# Design review of a minibinder for a Halomonas suppressor of fused domain protein

The site on this suppressor of fused domain protein, from an unclassified Halomonas, posed a mixed chemical problem. Its helices presented aromatic and aliphatic side chains bordered by charges, while a neighbouring strand offered backbone hydrogen bonds. A binder had to cover the greasy surface without stranding the polar groups around it.

The target sequence, possibly one domain of a larger protein: MALSSEHKAWANILREKIPVGVRVHNYWDDDESHSNAIFSGHIGEEHFASTIGLMKVEQQSHQETSVTTEVLIGRRGTDQWLGNLASTVAFFALKDGWRIAPGIIFERILELYDPNTSLPHLMFVPIFQWDDMNRVTVGKQTIFPLLAVPISEEELQLVAKRGSQTLENRWEALKTDVFDWSRESVA

The starting design, a 93-residue minibinder: MENFFELLEKFEEKYGLSFRELFEEARNNISKESQKELRKKAKEFLKKFLKFLLELAKEDEGYPDLIKGGDFPRKIKLIEYAFFFRPEEIDID

Folding the sequences together gives this model.
């Protein structure tokens, strides 16, 4: 199976940023009625997986504005679970209509992979490790890729009380390694 | 009352099953025949876990509301998605 032109363009942009060990897998649901492509690769010690196909998924929003996006997930030192997590996120959006936008949190999703994790939630934020990845043109389409970051219960409560920008500002100020899935909470 | 993953762990211990072992086996097998067999095992795992949860619901009046309305339907769907899809490598070029 080959990627469409827009999907290939996104995969090539990802490959420019994340050039080592690049693989793409199509993930099929059980009855083969839906699929999602997932990019994987690494640069240095940072392993990444990204959706390839959310840009074509119609998303509903109570706020009338949906974001045309793709999701990037990063983990330091290992790619364990990373592709599976990215695929699972994509299937929730595709099959269950879960909205993906800046500041949105998928609660307790990481507990499946590590029941004892201190960072059980997944929050979507603008990509900040590259300046040119927050608004990307692929063919005729403009997409707004998002980084999915594991966050703690205390960080989720901070976001609920003070907004997601407050948490992002703390990460920046403290030089938090958001790719360390064992990092300390900043809240 | 025990959370979802505490119940999963109890289920695994009681029946000698392992979500992690099944997951690792799926990661290590790329053939179409192996993936088909692994999905069958995964469906059987999920069916047994759901039966375990239903039996708990008969024994404890709090569990029916938790299983039907709380975080459990979301977690069941998470397991379903983690187990039931079939990765197939495709060519970027």

All structures and binding effects described here were predicted by computation, and none is an experimental finding.

In the starting model, the binder's fifth helix lay across the target's Phe91, Phe92 and Leu112, flanked by contacts from its first two helices. A loop then led into a short binder strand that paired with the target's strand around Asn26. Each mutant was made from, and compared with, the best design so far, called the reference.

Mutant 1. Arginine in place of Asp71, in the binder's fifth helix, and isoleucine in place of Pro87, in its strand, left the ranking about the same. Asp71 had formed a salt bridge with the target's Arg108, whereas arginine, carrying the same charge as that partner, found no lasting contact. Ile87 rested against the target's His25 and Tyr27 as proline had. Either both edits mattered little or their effects cancelled, and neither was kept.

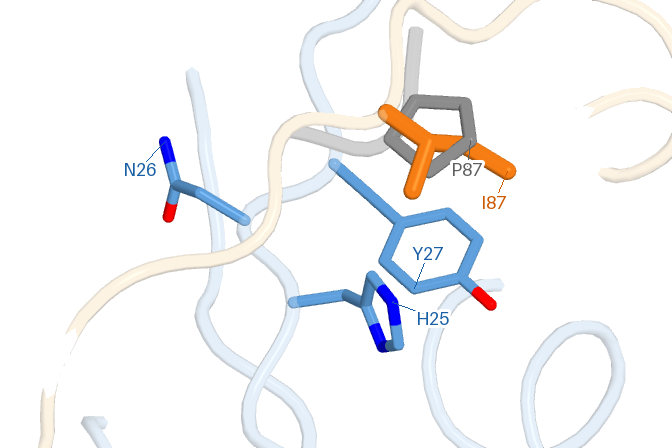
Isoleucine in place of binder Pro87 beside target His25, Asn26 and Tyr27, with the old side chain gray, the new one orange and the target's residues blue. Throughout, dashed lines are the polar contacts of just the one model drawn; the description keeps to bonds found in a majority of the models.

Mutant 2. Tyrosine in place of Phe5, in the binder's first helix, made no appreciable difference to predicted binding. The ring still lay against the target's Glu111 and Leu112, and tyrosine added a hydrogen bond to the backbone of Leu112. Such a bond may only repay the cost of taking a hydroxyl out of water. Phe5 stayed.

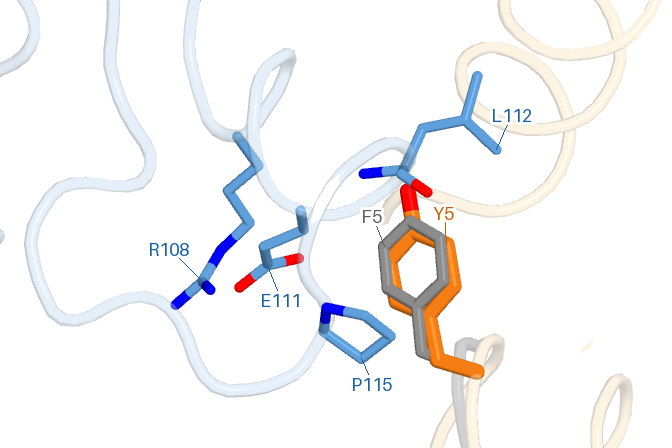
Tyrosine in place of binder Phe5, with target Arg108, Glu111, Leu112 and Pro115.

Mutant 3. With leucine in place of Phe5 and tyrosine in place of Phe85, in the loop before the binder's strand, the design ranked level with the reference. Leu5 kept the target's Glu111 but exchanged Leu112 for Pro115. Tyr85 retained the old contact with the target's Tyr27 and also reached its Phe91. Position 5 appeared tolerant of different bulky side chains, and the longer reach at 85 brought no net benefit in this pairing. Both edits were dropped.

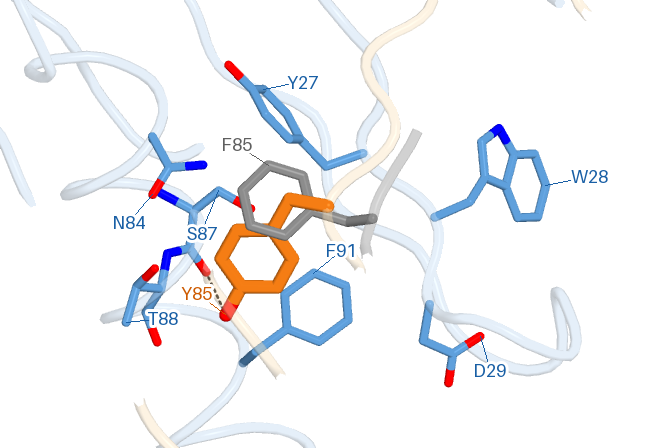
Tyrosine in place of binder Phe85, with target residues including Tyr27, Asn84, Thr88 and Phe91.

Mutant 4. Lysine in place of Glu24, in the binder's second helix, ranked neither better nor worse. The glutamate had hydrogen-bonded to the target's Gln80 and leaned on its Trp81, while the lysine held on to neither. Losing both without penalty suggested that this polar contact contributed little. The reference was unchanged.

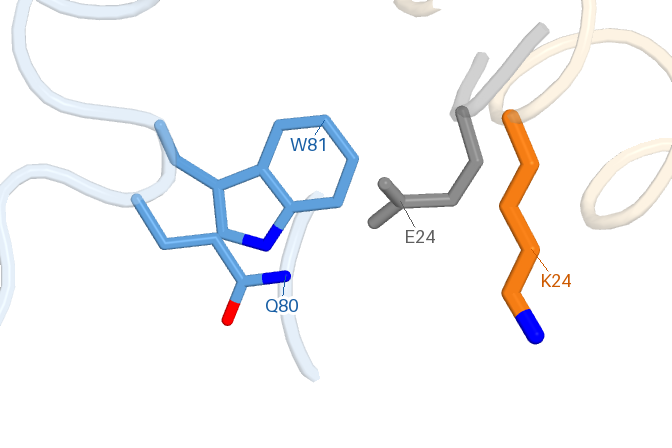
Lysine in place of binder Glu24, with target Gln80 and Trp81.

Mutant 5. Predicted binding held steady with alanine in place of Ile79, in the binder's fifth helix. Isoleucine had only grazed the target's Leu112, and alanine did the same, so shortening the side chain probably sacrificed little buried surface. The edit was not retained.

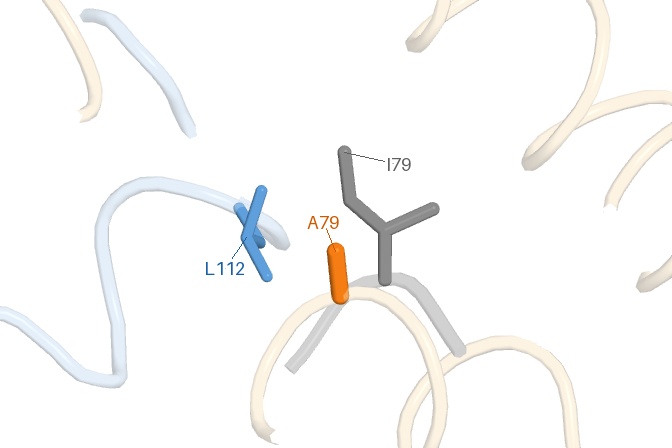
Alanine in place of binder Ile79, with target Leu112.

Mutant 6. Leucine in place of Phe84, in the binder's loop, together with isoleucine in place of Pro87, was predicted to boost binding. Phe84 had lain against the target's Asp30, whereas leucine met its Asp29 and Phe91, gaining a hydrophobic partner. Ile87 again covered the target's His25 and Tyr27. Isoleucine generally suits a strand, and it has the backbone NH that proline lacks. It had brought no gain in mutant 1, but it had a different companion there, so neither edit could take sole credit. This mutant became the reference.

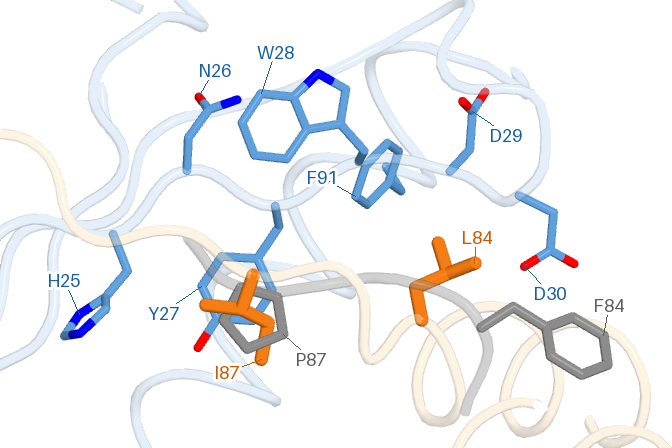
Leucine in place of binder Phe84 and isoleucine in place of Pro87, with target residues including His25, Tyr27, Asp29, Asp30 and Phe91.

Mutant 7. Phenylalanine in place of Leu78, in the binder's fifth helix, left predicted binding essentially unaltered. Leucine had sat among the target's Phe92, Ile109 and Leu112, and the ring extended this to Thr88 and Tyr113. Meanwhile the binder's Leu84 slipped from the target's Asp29 and Phe91 to Asp30. The patch apparently had room for a ring but did not reward it, and Leu78 remained.

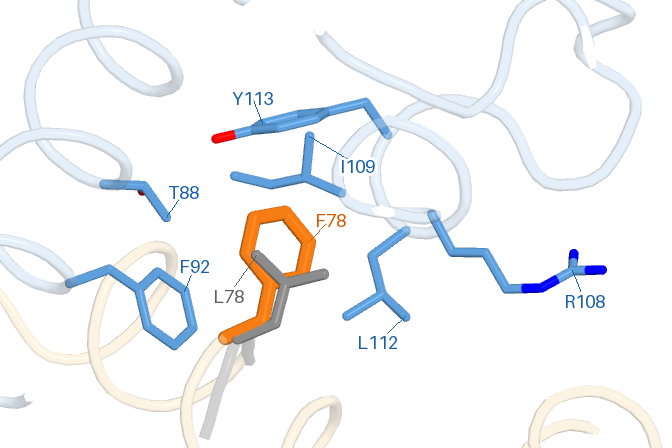
Phenylalanine in place of binder Leu78, with target Thr88, Phe92, Arg108, Ile109, Leu112 and Tyr113.

Mutant 8. The combination of leucine in place of Asp71 and histidine in place of Ile90, just past the binder's strand, ranked worse. Leu71 lost the salt bridge to the target's Arg108, though it also removed a like charge from beside the target's Glu111. His90 preserved isoleucine's contacts with the target's Leu3, Val24 and Asn26, including the backbone bond to Val24, and added a hydrogen bond to the backbone of Met1. Further back, the binder's Arg86 lost its backbone pairing with the target's Trp28.

Since mutant 1 had given up the same salt bridge without a net loss, a polar ring among aliphatic neighbours was the likelier cause, although the edits were not separated. Both were discarded.

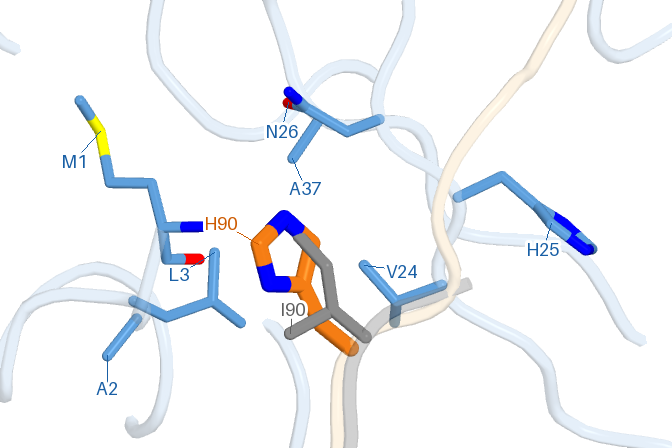
Histidine in place of binder Ile90, with target residues including Met1, Leu3, Val24 and Asn26.

Mutant 9. Leucine in place of Phe19, in the binder's second helix, ranked on a par with the reference. The ring had pressed against the target's Leu112, which the smaller leucine only brushed. The binder's Phe83 came into contact with Leu112 and may have compensated. Phe19 was retained.

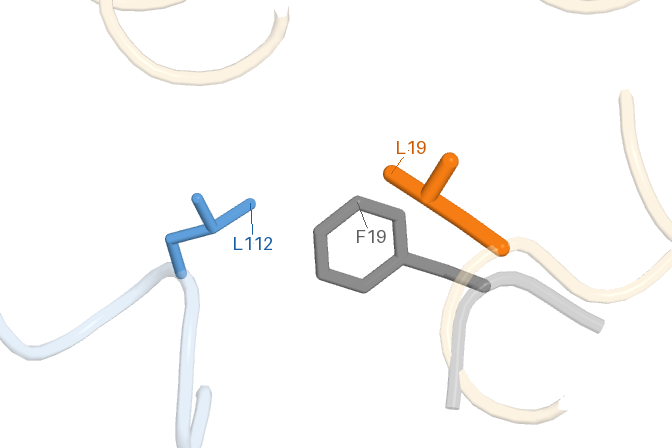
Leucine in place of binder Phe19, with target Leu112.

Mutant 10. Tryptophan in place of Tyr81, in the binder's fifth helix, and serine in place of Ile87 were together predicted to diminish binding. Tyrosine had lain across the target's Thr88, Phe91, Phe92 and Lys95 while hydrogen-bonding to its Asp96. Tryptophan covered the same surface but, lacking the hydroxyl, lost Asp96. Ser87 kept the target's Tyr27 but no longer reached His25, and the backbone pairing between the binder's Arg86 and the target's Trp28 disappeared. Either the missing hydrogen bond or the less well covered strand could have been responsible. Neither edit went forward.

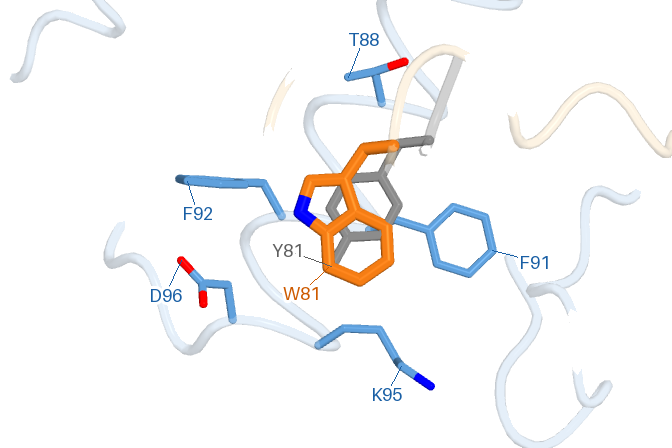
Tryptophan in place of binder Tyr81, with target Thr88, Phe91, Phe92, Lys95 and Asp96.

Mutant 11. Leucine in place of Phe19, now with glutamate in place of Arg27 in the same binder helix, produced no real change in rank. Leu19 once more made only a glancing contact with the target's Leu112. Arg27 had formed a salt bridge with the target's Asp79, while glutamate rested against the target's Trp81. Tolerance of a charge reversal suggested that this bridge was dispensable. The reference stood.

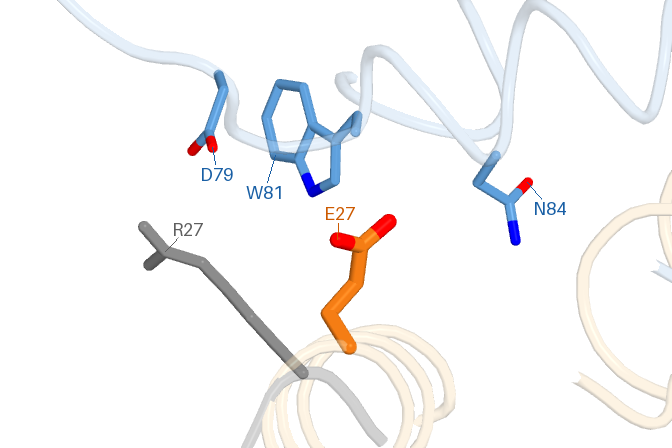
Glutamate in place of binder Arg27, with target Asp79, Trp81 and Asn84.

Mutant 12. Serine in place of Asp71 and asparagine in place of Asp93, the binder's C-terminal residue, were predicted to leave binding much as it was. Ser71 had no persistent partner, removing both the attraction to the target's Arg108 and the repulsion from its Glu111, which may have offset each other. At position 93, a salt bridge to the target's Arg15 became a hydrogen bond, so a neutral polar group seemed adequate. Both aspartates stayed.

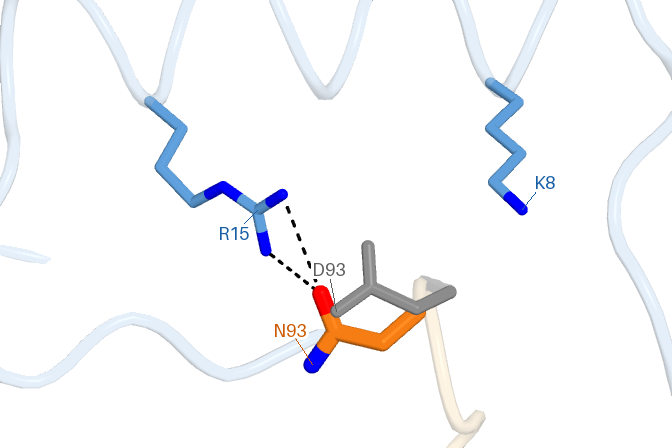
Asparagine in place of binder Asp93, with target Lys8 and Arg15.

Mutant 13. With isoleucine in place of Ala82, in the binder's fifth helix, the design ranked better. Alanine had offered only a backbone hydrogen bond to the target's Asn84. Isoleucine kept that bond and reached the target's Leu112 and Tyr113, while the binder's Phe23 and Lys75 also settled against Leu112. The branched side chain probably filled hydrophobic space that a methyl group had left open. This single edit was carried into the new reference.

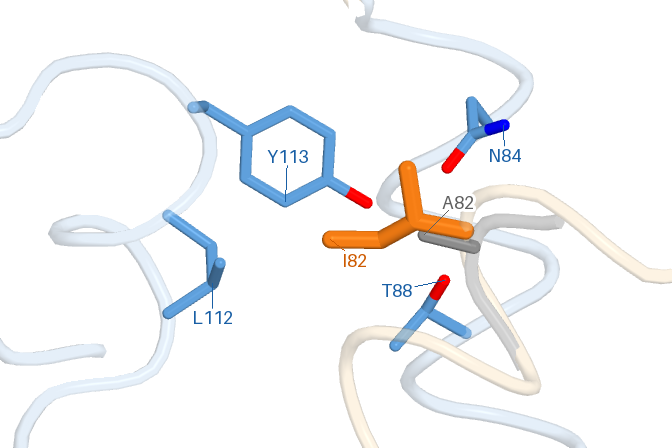
Isoleucine in place of binder Ala82, with target Asn84, Thr88, Leu112 and Tyr113.

Mutant 14. Valine in place of Phe85, in the binder's loop, was predicted to boost binding by a large margin. Both side chains lay against the target's Tyr27, and the only other change was that the binder's Arg27 left the target's Gln80, so the contacts did not explain the gain. A compact, beta-branched residue may have suited the extended backbone entering the strand, a reading consistent with the lack of benefit from tyrosine in mutant 3. Val85 joined the reference.

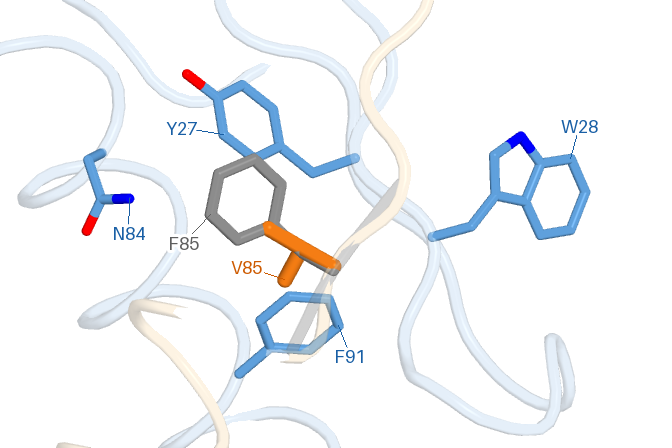
Valine in place of binder Phe85, with target Tyr27, Trp28, Asn84 and Phe91.

Mutant 15. Lysine in place of Glu12, in the binder's first helix, and alanine in place of Leu78 ranked about even with the reference. Neither residue at position 12 engaged the target consistently. Ala78 kept the target's Phe92 but lost Ile109 and Leu112. Taken with mutant 7, this suggested that side-chain size at 78 mattered less than its hydrophobic surroundings implied. Neither edit was adopted.

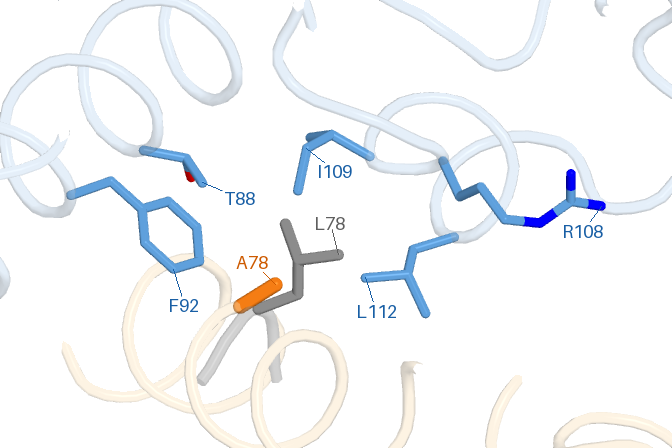
Alanine in place of binder Leu78, with target Thr88, Phe92, Arg108, Ile109 and Leu112.

The best design overall was mutant 14, which ranked far better than the start and had a confidently predicted interface. It carried isoleucine in place of Ala82, leucine in place of Phe84, valine in place of Phe85 and isoleucine in place of Pro87.

Its sequence: MENFFELLEKFEEKYGLSFRELFEEARNNISKESQKELRKKAKEFLKKFLKFLLELAKEDEGYPDLIKGGDFPRKIKLIEYIFLVRIEEIDID

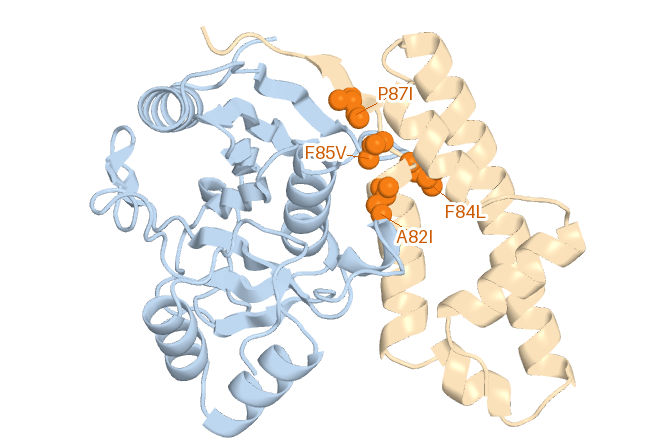
The whole final complex, with the target pale blue, the binder pale orange and the side chains that differ from the start shown as orange spheres.

For this target, the predictions favored aliphatic side chains where the binder's fifth helix ran into its strand. The clearest preferences were isoleucine at binder position 82, against the target's Leu112 and Tyr113, and valine at 85, against its Tyr27. Leucine at 84 and isoleucine at 87 were supported as a pair. The favored design also kept Tyr81 over the target's Phe91 and Phe92 with a hydrogen bond to Asp96, Ile90 against the target's Leu3 and Val24, and backbone pairing along the target's strand from Val24 to Trp28.

The predictions argued against tryptophan at binder position 81 combined with serine at 87, and against histidine at 90 combined with leucine at 71. Both combinations lost the backbone pairing with the target's Trp28. They were largely indifferent to the size changes tried at binder positions 5, 19, 78 and 79 and to the charge changes at 12, 24, 27 and 93, and extra contacts alone did not reliably earn a better rank.